# Refining a minibinder against nicotinamide riboside kinase

The starting design is a helical minibinder of 72 residues. Its second and third helices lie against a mostly helical surface of nicotinamide riboside kinase from Pseudomonadota, and its C-terminal loop reaches into a neighbouring hydrophobic patch.

Target sequence: MKVVVLTGPESAGKSSLCTALAQRFGAPVVREYVREYIELHQRDTCYADVEIIAREQWRREQEARALQPPLLLLDTHLLSNRQWSLALFGQSPGWIDQLLQQQHYDAVFLLSPDGLPWQADGQRCQPELATRQAFHTGLEHWLVQHRQPLVHAGGSWADRLGQIGQAIAALP

Starting binder: GLEEFTPEELKEFLKANRDNLKIVTDILQFAAQKIKTVKDEEEKEEYFKIYQLAFAFLVRILRRLGRFKGWQ

Folding the sequences together gives this model.
Amino acid sequence: MKVVVLTGPESAGKSSLCTALAQRFGAPVVREYVREYIELHQRDTCYADVEIIAREQWRREQEARALQPPLLLLDTHLLSNRQWSLALFGQSPGWIDQLLQQQHYDAVFLLSPDGLPWQADGQRCQPELATRQAFHTGLEHWLVQHRQPLVHAGGSWADRLGQIGQAIAALP
Amino acid sequence: GLEEFTPEELKEFLKANRDNLKIVTDILQFAAQKIKTVKDEEEKEEYFKIYQLAFAFLVRILRRLGRFKGWQ
């Protein structure tokens, strides 16, 4: 079984790329749970919600792994929950870090924000773009620090699909 | 410019301006760039702490303005 993650800031194409890759490889996808949680509760999240969201995200990942598909796609994983918890609440539950470090992932595809890596050209919504860039930096820092199988993906949606598809096909 | 600050001075400047959208955004982008370019691991860690603080301040400002799009 090969398990790969698509991670990155919002608007980076994670979900649509997961859908296209799932169709190409005939692979199941574990979707990002937080969207369901927010839609269901329709209120601002608090730190207590991180525990609930992250535990359900983990449970769904383990459930999918238990079926032993030849390829499993993760539309984000616990690292996204960790990084959002730090950004929103200044802290993250310690068990998230432990589980991330104990679990095996064959590749972690880190998607660049807005189709361009680290280029803020002009004066469009600069603070919001800075938020997406900062989220990407936090993901990258953790992945490098823990020697994760990080693979950058960037450019157009089609470029990203091609890059990720090639890397998946090349997995031993 | 921001390059004239030591990491300690930059952190204090950030705290003094924690509600200033432009300053917090500029410091966030600067610290993120320093994390990627600085070779010394100890100096990189100092900029990472500044980055985390600036990111938290920016998220707070954007939420207050109704412009935050991440986890609500």

All structures and binding changes here come from computer modelling of the interface, not from measurement.

Binder Phe55 sits centrally, against target Ala87, Thr131, Ala134 and Phe135. Binder Tyr51 hydrogen-bonds to the target backbone. In the binder's loop, Arg67 forms a salt bridge with target Glu128, while Phe68 and Trp71 rest on target Trp84 and Leu88. Each step modifies the baseline, the best design so far.

## 1. Q29Y/F48T

Binder Gln29, in helix 2, touches target Ala130, and Phe48, in helix 3, lies against target His141. The variant is a poorer predicted binder and is dropped. Tyr29 adds contact with target Trp118, but Thr48 hardly reaches the histidine. The lost ring packing may outweigh the new contact.

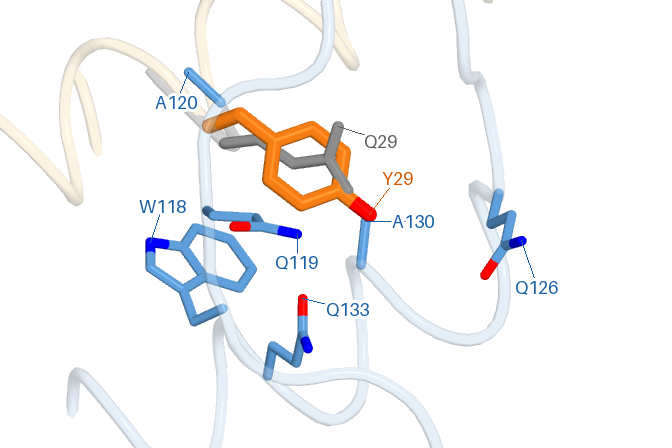
Q29Y, with the old side chain in gray, the new in orange, and target residues including Trp118 and Ala130 in blue. Here and below, any dashes link polar atoms that lie close in one sampled model; only those that persist from model to model count as bonds in the text.

## 2. I35V/F48Y/F55D/F68W

Binder Ile35 grazes target Thr137 and His141, Phe48 meets that histidine, Phe55 fills the central site, and Phe68 covers target Trp84 and Leu88. The result is a large predicted loss. Val35, Tyr48 and Trp68 all pack against the target, but Asp55 makes only faint contact. A short, charged side chain in a largely nonpolar site is the likeliest cause, though it is not tested alone.

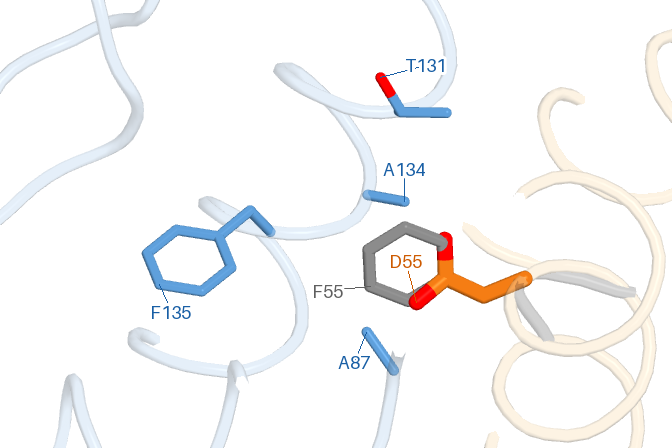
F55D beside target Ala87, Thr131, Ala134 and Phe135.

## 3. A56M

Binder Ala56, in helix 3, just reaches target Ala87. Methionine makes a better predicted binder, and A56M enters the baseline. The longer side chain brushes target Leu86, Ala87, Phe89 and Gly90. It may cover more nonpolar surface, although such light contacts explain the gain only in part.

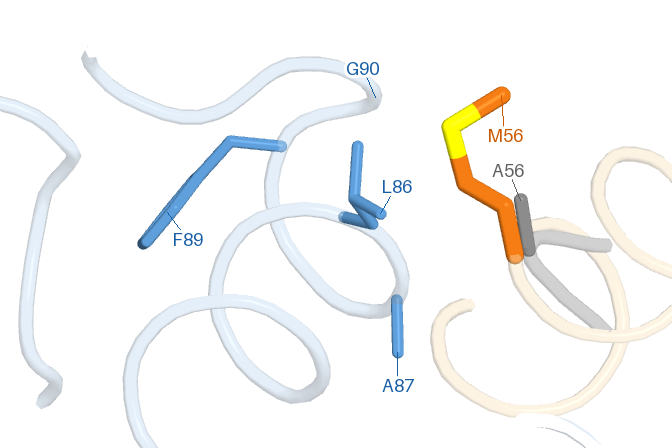
A56M near target Leu86, Ala87, Phe89 and Gly90.

## 4. Q29F/F48N/F55W/L62Y

Binder Gln29 now rests on target Trp118, Phe48 on target His141, Phe55 in the central site and Leu62 on target Pro127. This combination is a much poorer predicted binder. Phe29 and Asn48 still touch the target, and Tyr62 hydrogen-bonds to the proline's backbone. However, Trp55 loses target Thr131, and binder Leu21, Leu28 and Arg63 also lose contacts. The larger rings may keep the helices from seating properly.

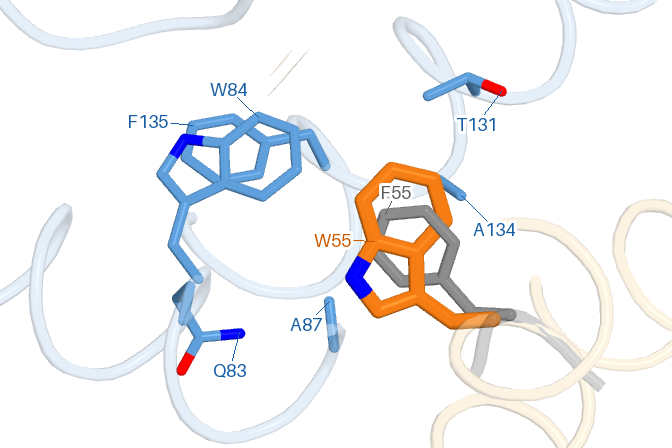
F55W among target Ala87, Thr131, Ala134 and Phe135.

## 5. I35L

Binder Ile35, in helix 2, lightly touches target His141. Predicted binding is about the same, so the baseline stays. Leu35 only skims target Thr137 and His141, which suggests that side-chain branching matters little at this edge.

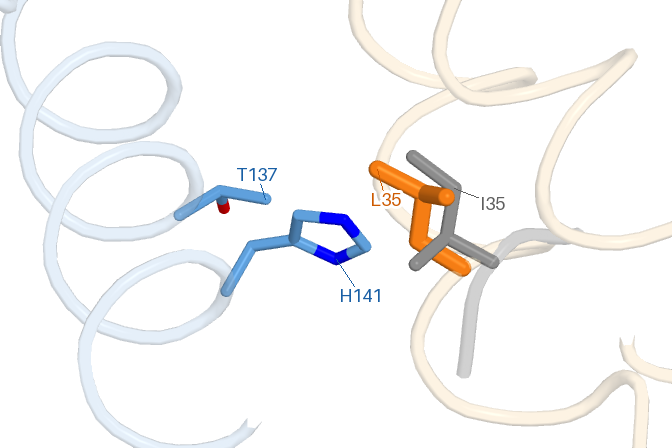
I35L next to target Thr137 and His141.

## 6. Q52Y/V59W

On binder helix 3, Gln52 grazes target Leu86, and Val59 grazes target Ala87 and Leu88. The pair brings a large predicted loss. Tyr52 hydrogen-bonds to target Gln83, and Trp59 meets target Trp84, Leu88 and Thr131, but binder Tyr51 and Arg63 lose some packing. The added bulk may win local contacts at the expense of the overall fit.

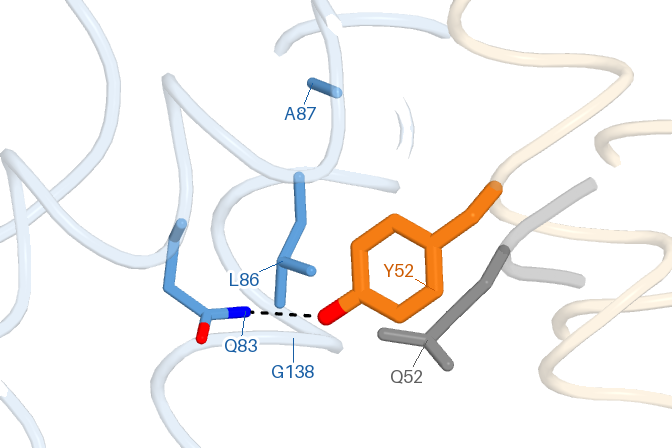
Q52Y with target Gln83, Leu86, Ala87 and Gly138.

## 7. E8K/F48Y/R63K/W71Y

Binder Glu8 has no steady target contact, and Phe48 touches target His141. Arg63 forms a salt bridge with target Asp44 and touches target Leu88. Trp71 nestles among target Val34, Val50, Ile53, Asn81, Trp84 and Leu88. The result is a predicted gain, and all four changes carry forward.

Tyr71 retains most of that packing and hydrogen-bonds to the side chain and backbone of target Asn81. Tyr48 stays on the histidine, Lys63 loses the salt bridge, and Lys8 remains unengaged. A ring with a hydroxyl plausibly suits a hydrophobic pocket containing an asparagine, but this step cannot apportion the credit.

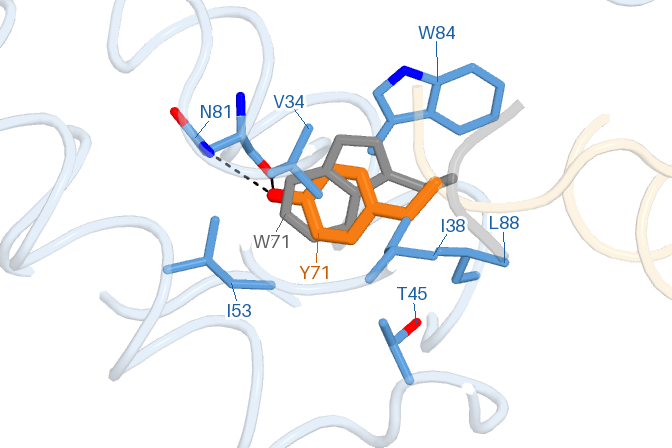
W71Y among target Val34, Ile53, Asn81, Trp84 and Leu88.

## 8. T25M/L28Y

On binder helix 2, Thr25 skims target Pro127 and Ala130, while Leu28 lies on target Ala130 and Ala134. The variant is a poorer predicted binder. Met25 extends to target Cys125, and Tyr28 hydrogen-bonds to the backbone of target Ala130. Meanwhile, binder Gln29 and Ala32 lose packing, and Tyr51 loses its bond to target Gly138, perhaps because the larger residues shift the helices.

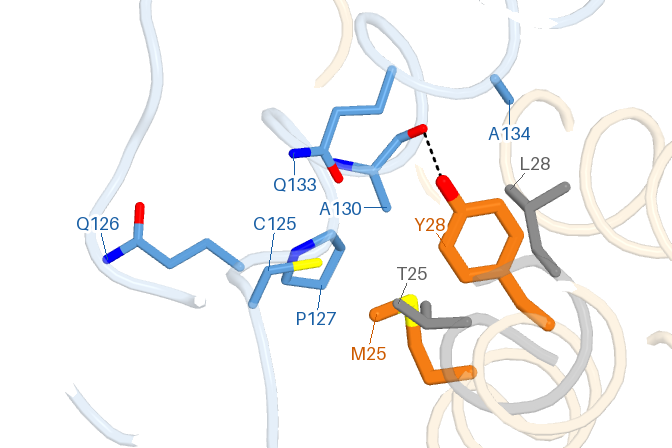
T25M and L28Y facing target Cys125, Pro127, Ala130 and Ala134.

## 9. V59Q

Binder Val59 sits just within reach of target Ala87 and Leu88. Glutamine leaves predicted binding essentially unchanged and is not kept. It presses on target Leu88 and hydrogen-bonds to target Thr131, while binder Phe68 loses target Trp84. That loss, or the cost of stripping water from an amide, may cancel the benefit.

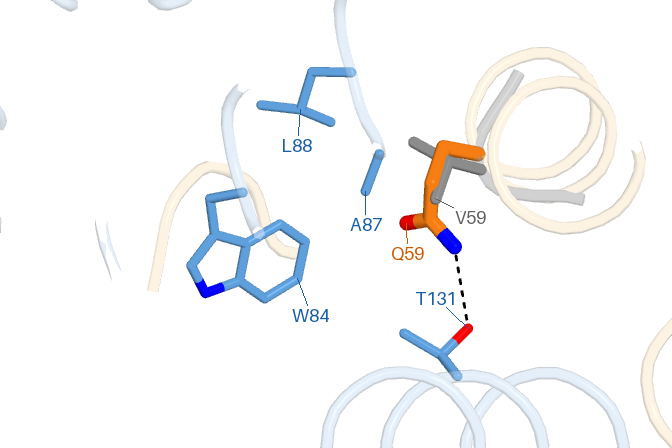
V59Q beside target Trp84, Ala87, Leu88 and Thr131.

## 10. L21E/Y51M/F55H/Y71W

Binder Leu21 touches target Pro127, and Tyr51 bonds to the backbone of target Ala134 and Gly138. Phe55 occupies the central site, and Tyr71 bonds to target Asn81. There is no clear predicted gain or loss, and the baseline holds.

Met51 and Trp71 give up the tyrosines' hydrogen bonds, while Glu21 stays on the proline. His55 preserves the central packing and bonds to the backbone of target Thr131, and binder Asp26 gains a salt bridge with target Arg124. These effects may offset one another.

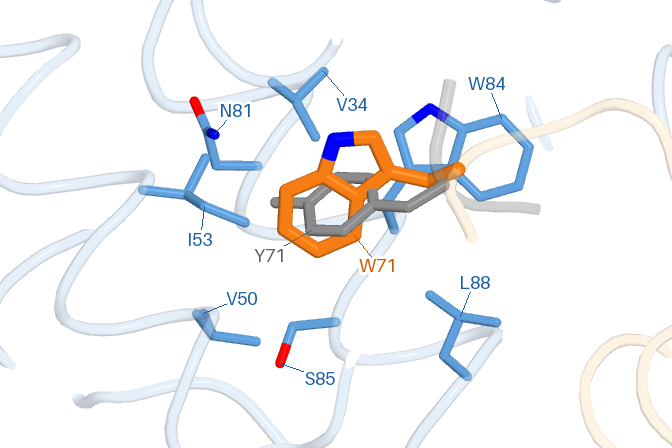
Y71W among target Val34, Ile53, Asn81, Trp84 and Leu88.

## 11. Q29L/Y71W

Binder Gln29 touches target Ala130, and Tyr71 occupies the pocket around target Asn81. Predicted binding stays about level, and neither change is kept. Leu29 keeps the alanine contact, while Trp71 trades hydrogen bonding for contact with target Val50. The pocket appears to accept either ring, which cautions against crediting step 7 to tyrosine alone.

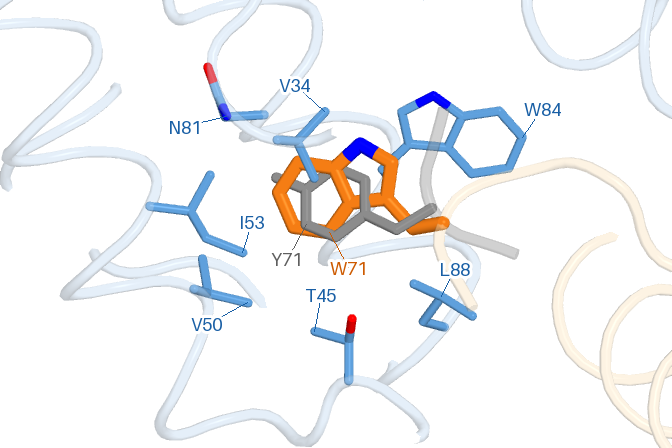
Y71W with target Thr45, Val50, Asn81 and Trp84.

## 12. L58K

Binder Leu58, in helix 3, lightly contacts target Pro127, Ala130 and Thr131. This single change causes a large predicted loss. Lys58 has the same faint contacts, but binder Leu21 leaves the proline and Arg67 loses its salt bridge with target Glu128. Leucine probably supports its neighbours in a way that a charged side chain cannot.

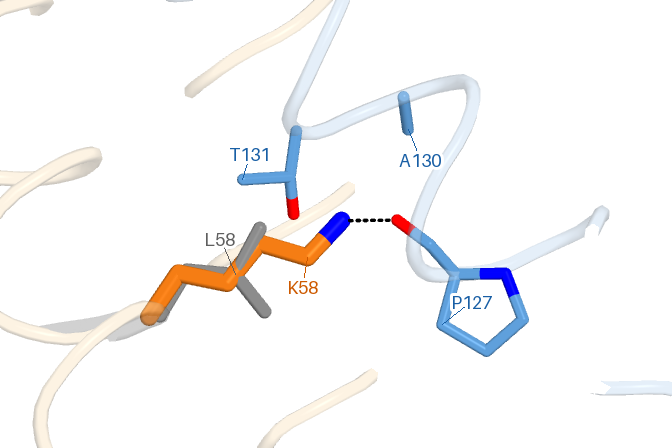
L58K near target Pro127, Ala130 and Thr131.

## 13. K36N/L62Y

Binder Lys36 grazes target Thr137 and Glu140, and Leu62 rests on target Pro127. The variant is a much poorer predicted binder. Asn36 remains peripheral, while Tyr62 and binder Leu21 both lose their packing on the proline. Together with step 4, this suggests that tyrosine fits poorly at position 62, though neither step isolates it.

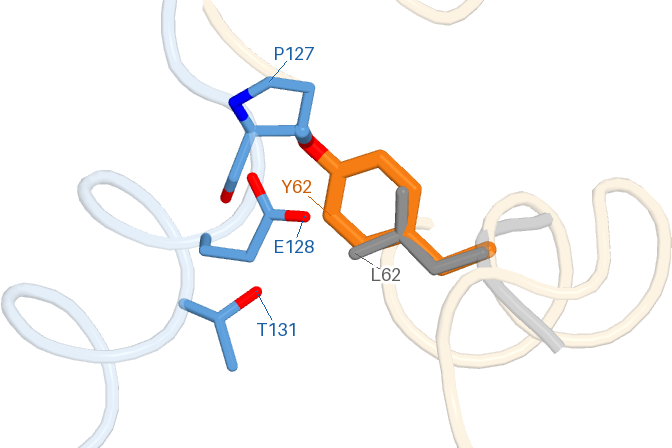
L62Y beside target Pro127, Glu128 and Thr131.

## 14. A32L/Y48F

Binder Ala32, in helix 2, touches target Thr137, and Tyr48 lies against target His141. The pair makes a better predicted binder and joins the baseline. Leu32 spans target Gln133, Ala134 and Thr137, Phe48 keeps the histidine contact, and binder Thr25 and Leu58 settle onto target Pro127. Leucine plausibly fills spare room between the helices, although Y48F may also contribute.

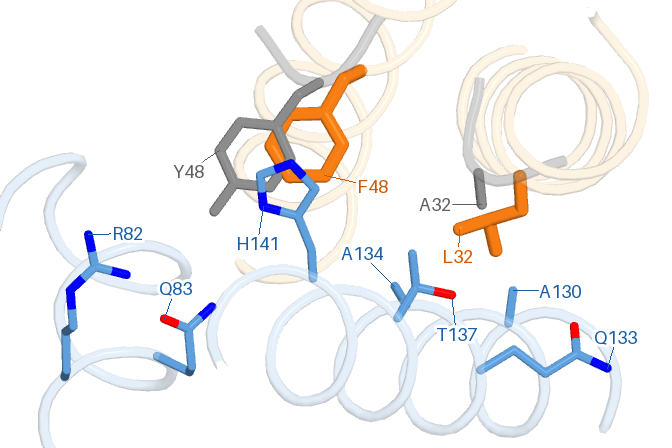
A32L and Y48F facing target Gln133, Ala134, Thr137 and His141.

## 15. F13Y/D19G/Y51F/Y71W

Binder Phe13 and Asp19 make no lasting target contact. Tyr51 bonds to the backbone of target Ala134 and Gly138, and Tyr71 to target Asn81 and Thr45. The outcome is a predicted loss. Tyr13 and Gly19 stay off the interface, while Phe51 and Trp71 pack without those hydrogen bonds. Their absence may count here because, unlike in step 10, no new polar bonds compensate.

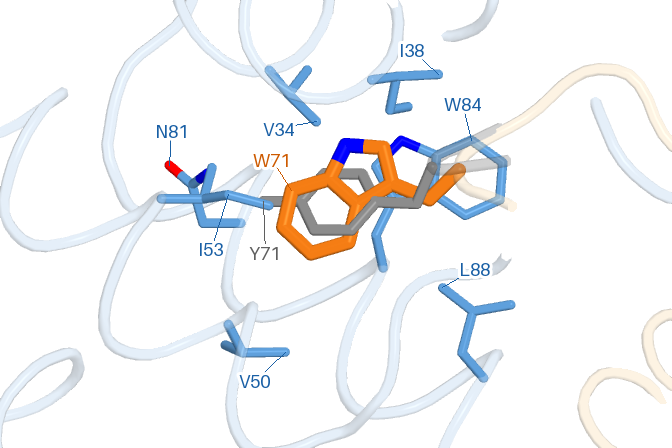
Y71W among target Val34, Val50, Ile53, Asn81 and Trp84.

## 16. T25D/L28W/R67F/Y71L

Binder Thr25 touches target Gln126 and Pro127, and Leu28 touches target Ala130 and Ala134. Arg67 pairs with target Glu128, and Tyr71 fills its pocket. The predicted loss is large. The binder cannot be placed reliably on the target, so its new contacts are unknown. Removing both the salt bridge and the pocket's aromatic ring may loosen the loop.

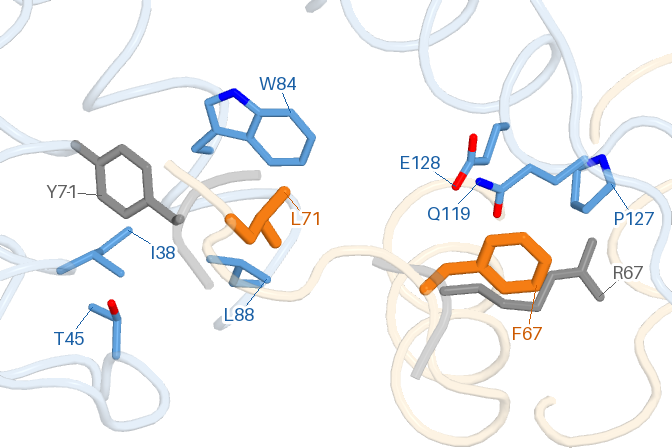
Y71L and R67F with target Thr45, Trp84, Leu88 and Glu128.

## 17. F48V/R67Y

Binder Phe48 lies on target His141, and Arg67 pairs with target Glu128. This is a much poorer predicted binder. Val48 and Tyr67 touch the same partners, but the charge pairing is gone, and binder Thr25, Leu58 and Phe68 lose contacts. The missing salt bridge is a likely cause, possibly compounded by the smaller residue at position 48.

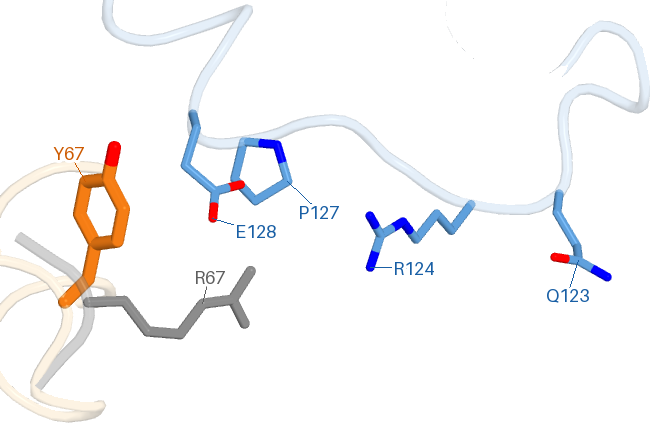
R67Y near target Gln123, Arg124, Pro127 and Glu128.

## The final design

The best design comes from step 14 and carries E8K/A32L/A56M/R63K/W71Y, with position 48 back at phenylalanine. It is a far better predicted binder than the start, and its interface is modelled with confidence.

Final binder: GLEEFTPKELKEFLKANRDNLKIVTDILQFALQKIKTVKDEEEKEEYFKIYQLAFMFLVRILKRLGRFKGYQ

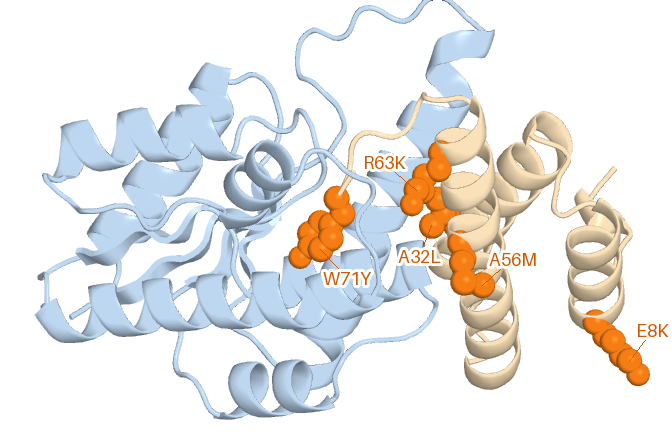
The final complex, with the target in pale blue, the binder in pale orange and side chains that differ from the start as orange spheres.

## What this target wants

The predictions favor a compact ring at binder position 55, facing target Ala87 and Phe135, and tyrosine or tryptophan at 71, in the pocket around target Asn81 and Trp84. They also favor an aromatic ring at 48 against target His141. Polar support comes from binder Tyr51, bonded to the target backbone, and Arg67, paired with target Glu128. Around these, the preferred binder has leucines at 28, 32, 58 and 62 and methionine at 56.

The predictions argue against aspartate or tryptophan at binder position 55, lysine at 58, bulky aromatics at 28, 59 or 62, and an aromatic in place of Arg67. Of these preferences, only those at 56 and 58 rest on single changes. Across the interface, added contacts tend to be favored only when the existing fit largely survives.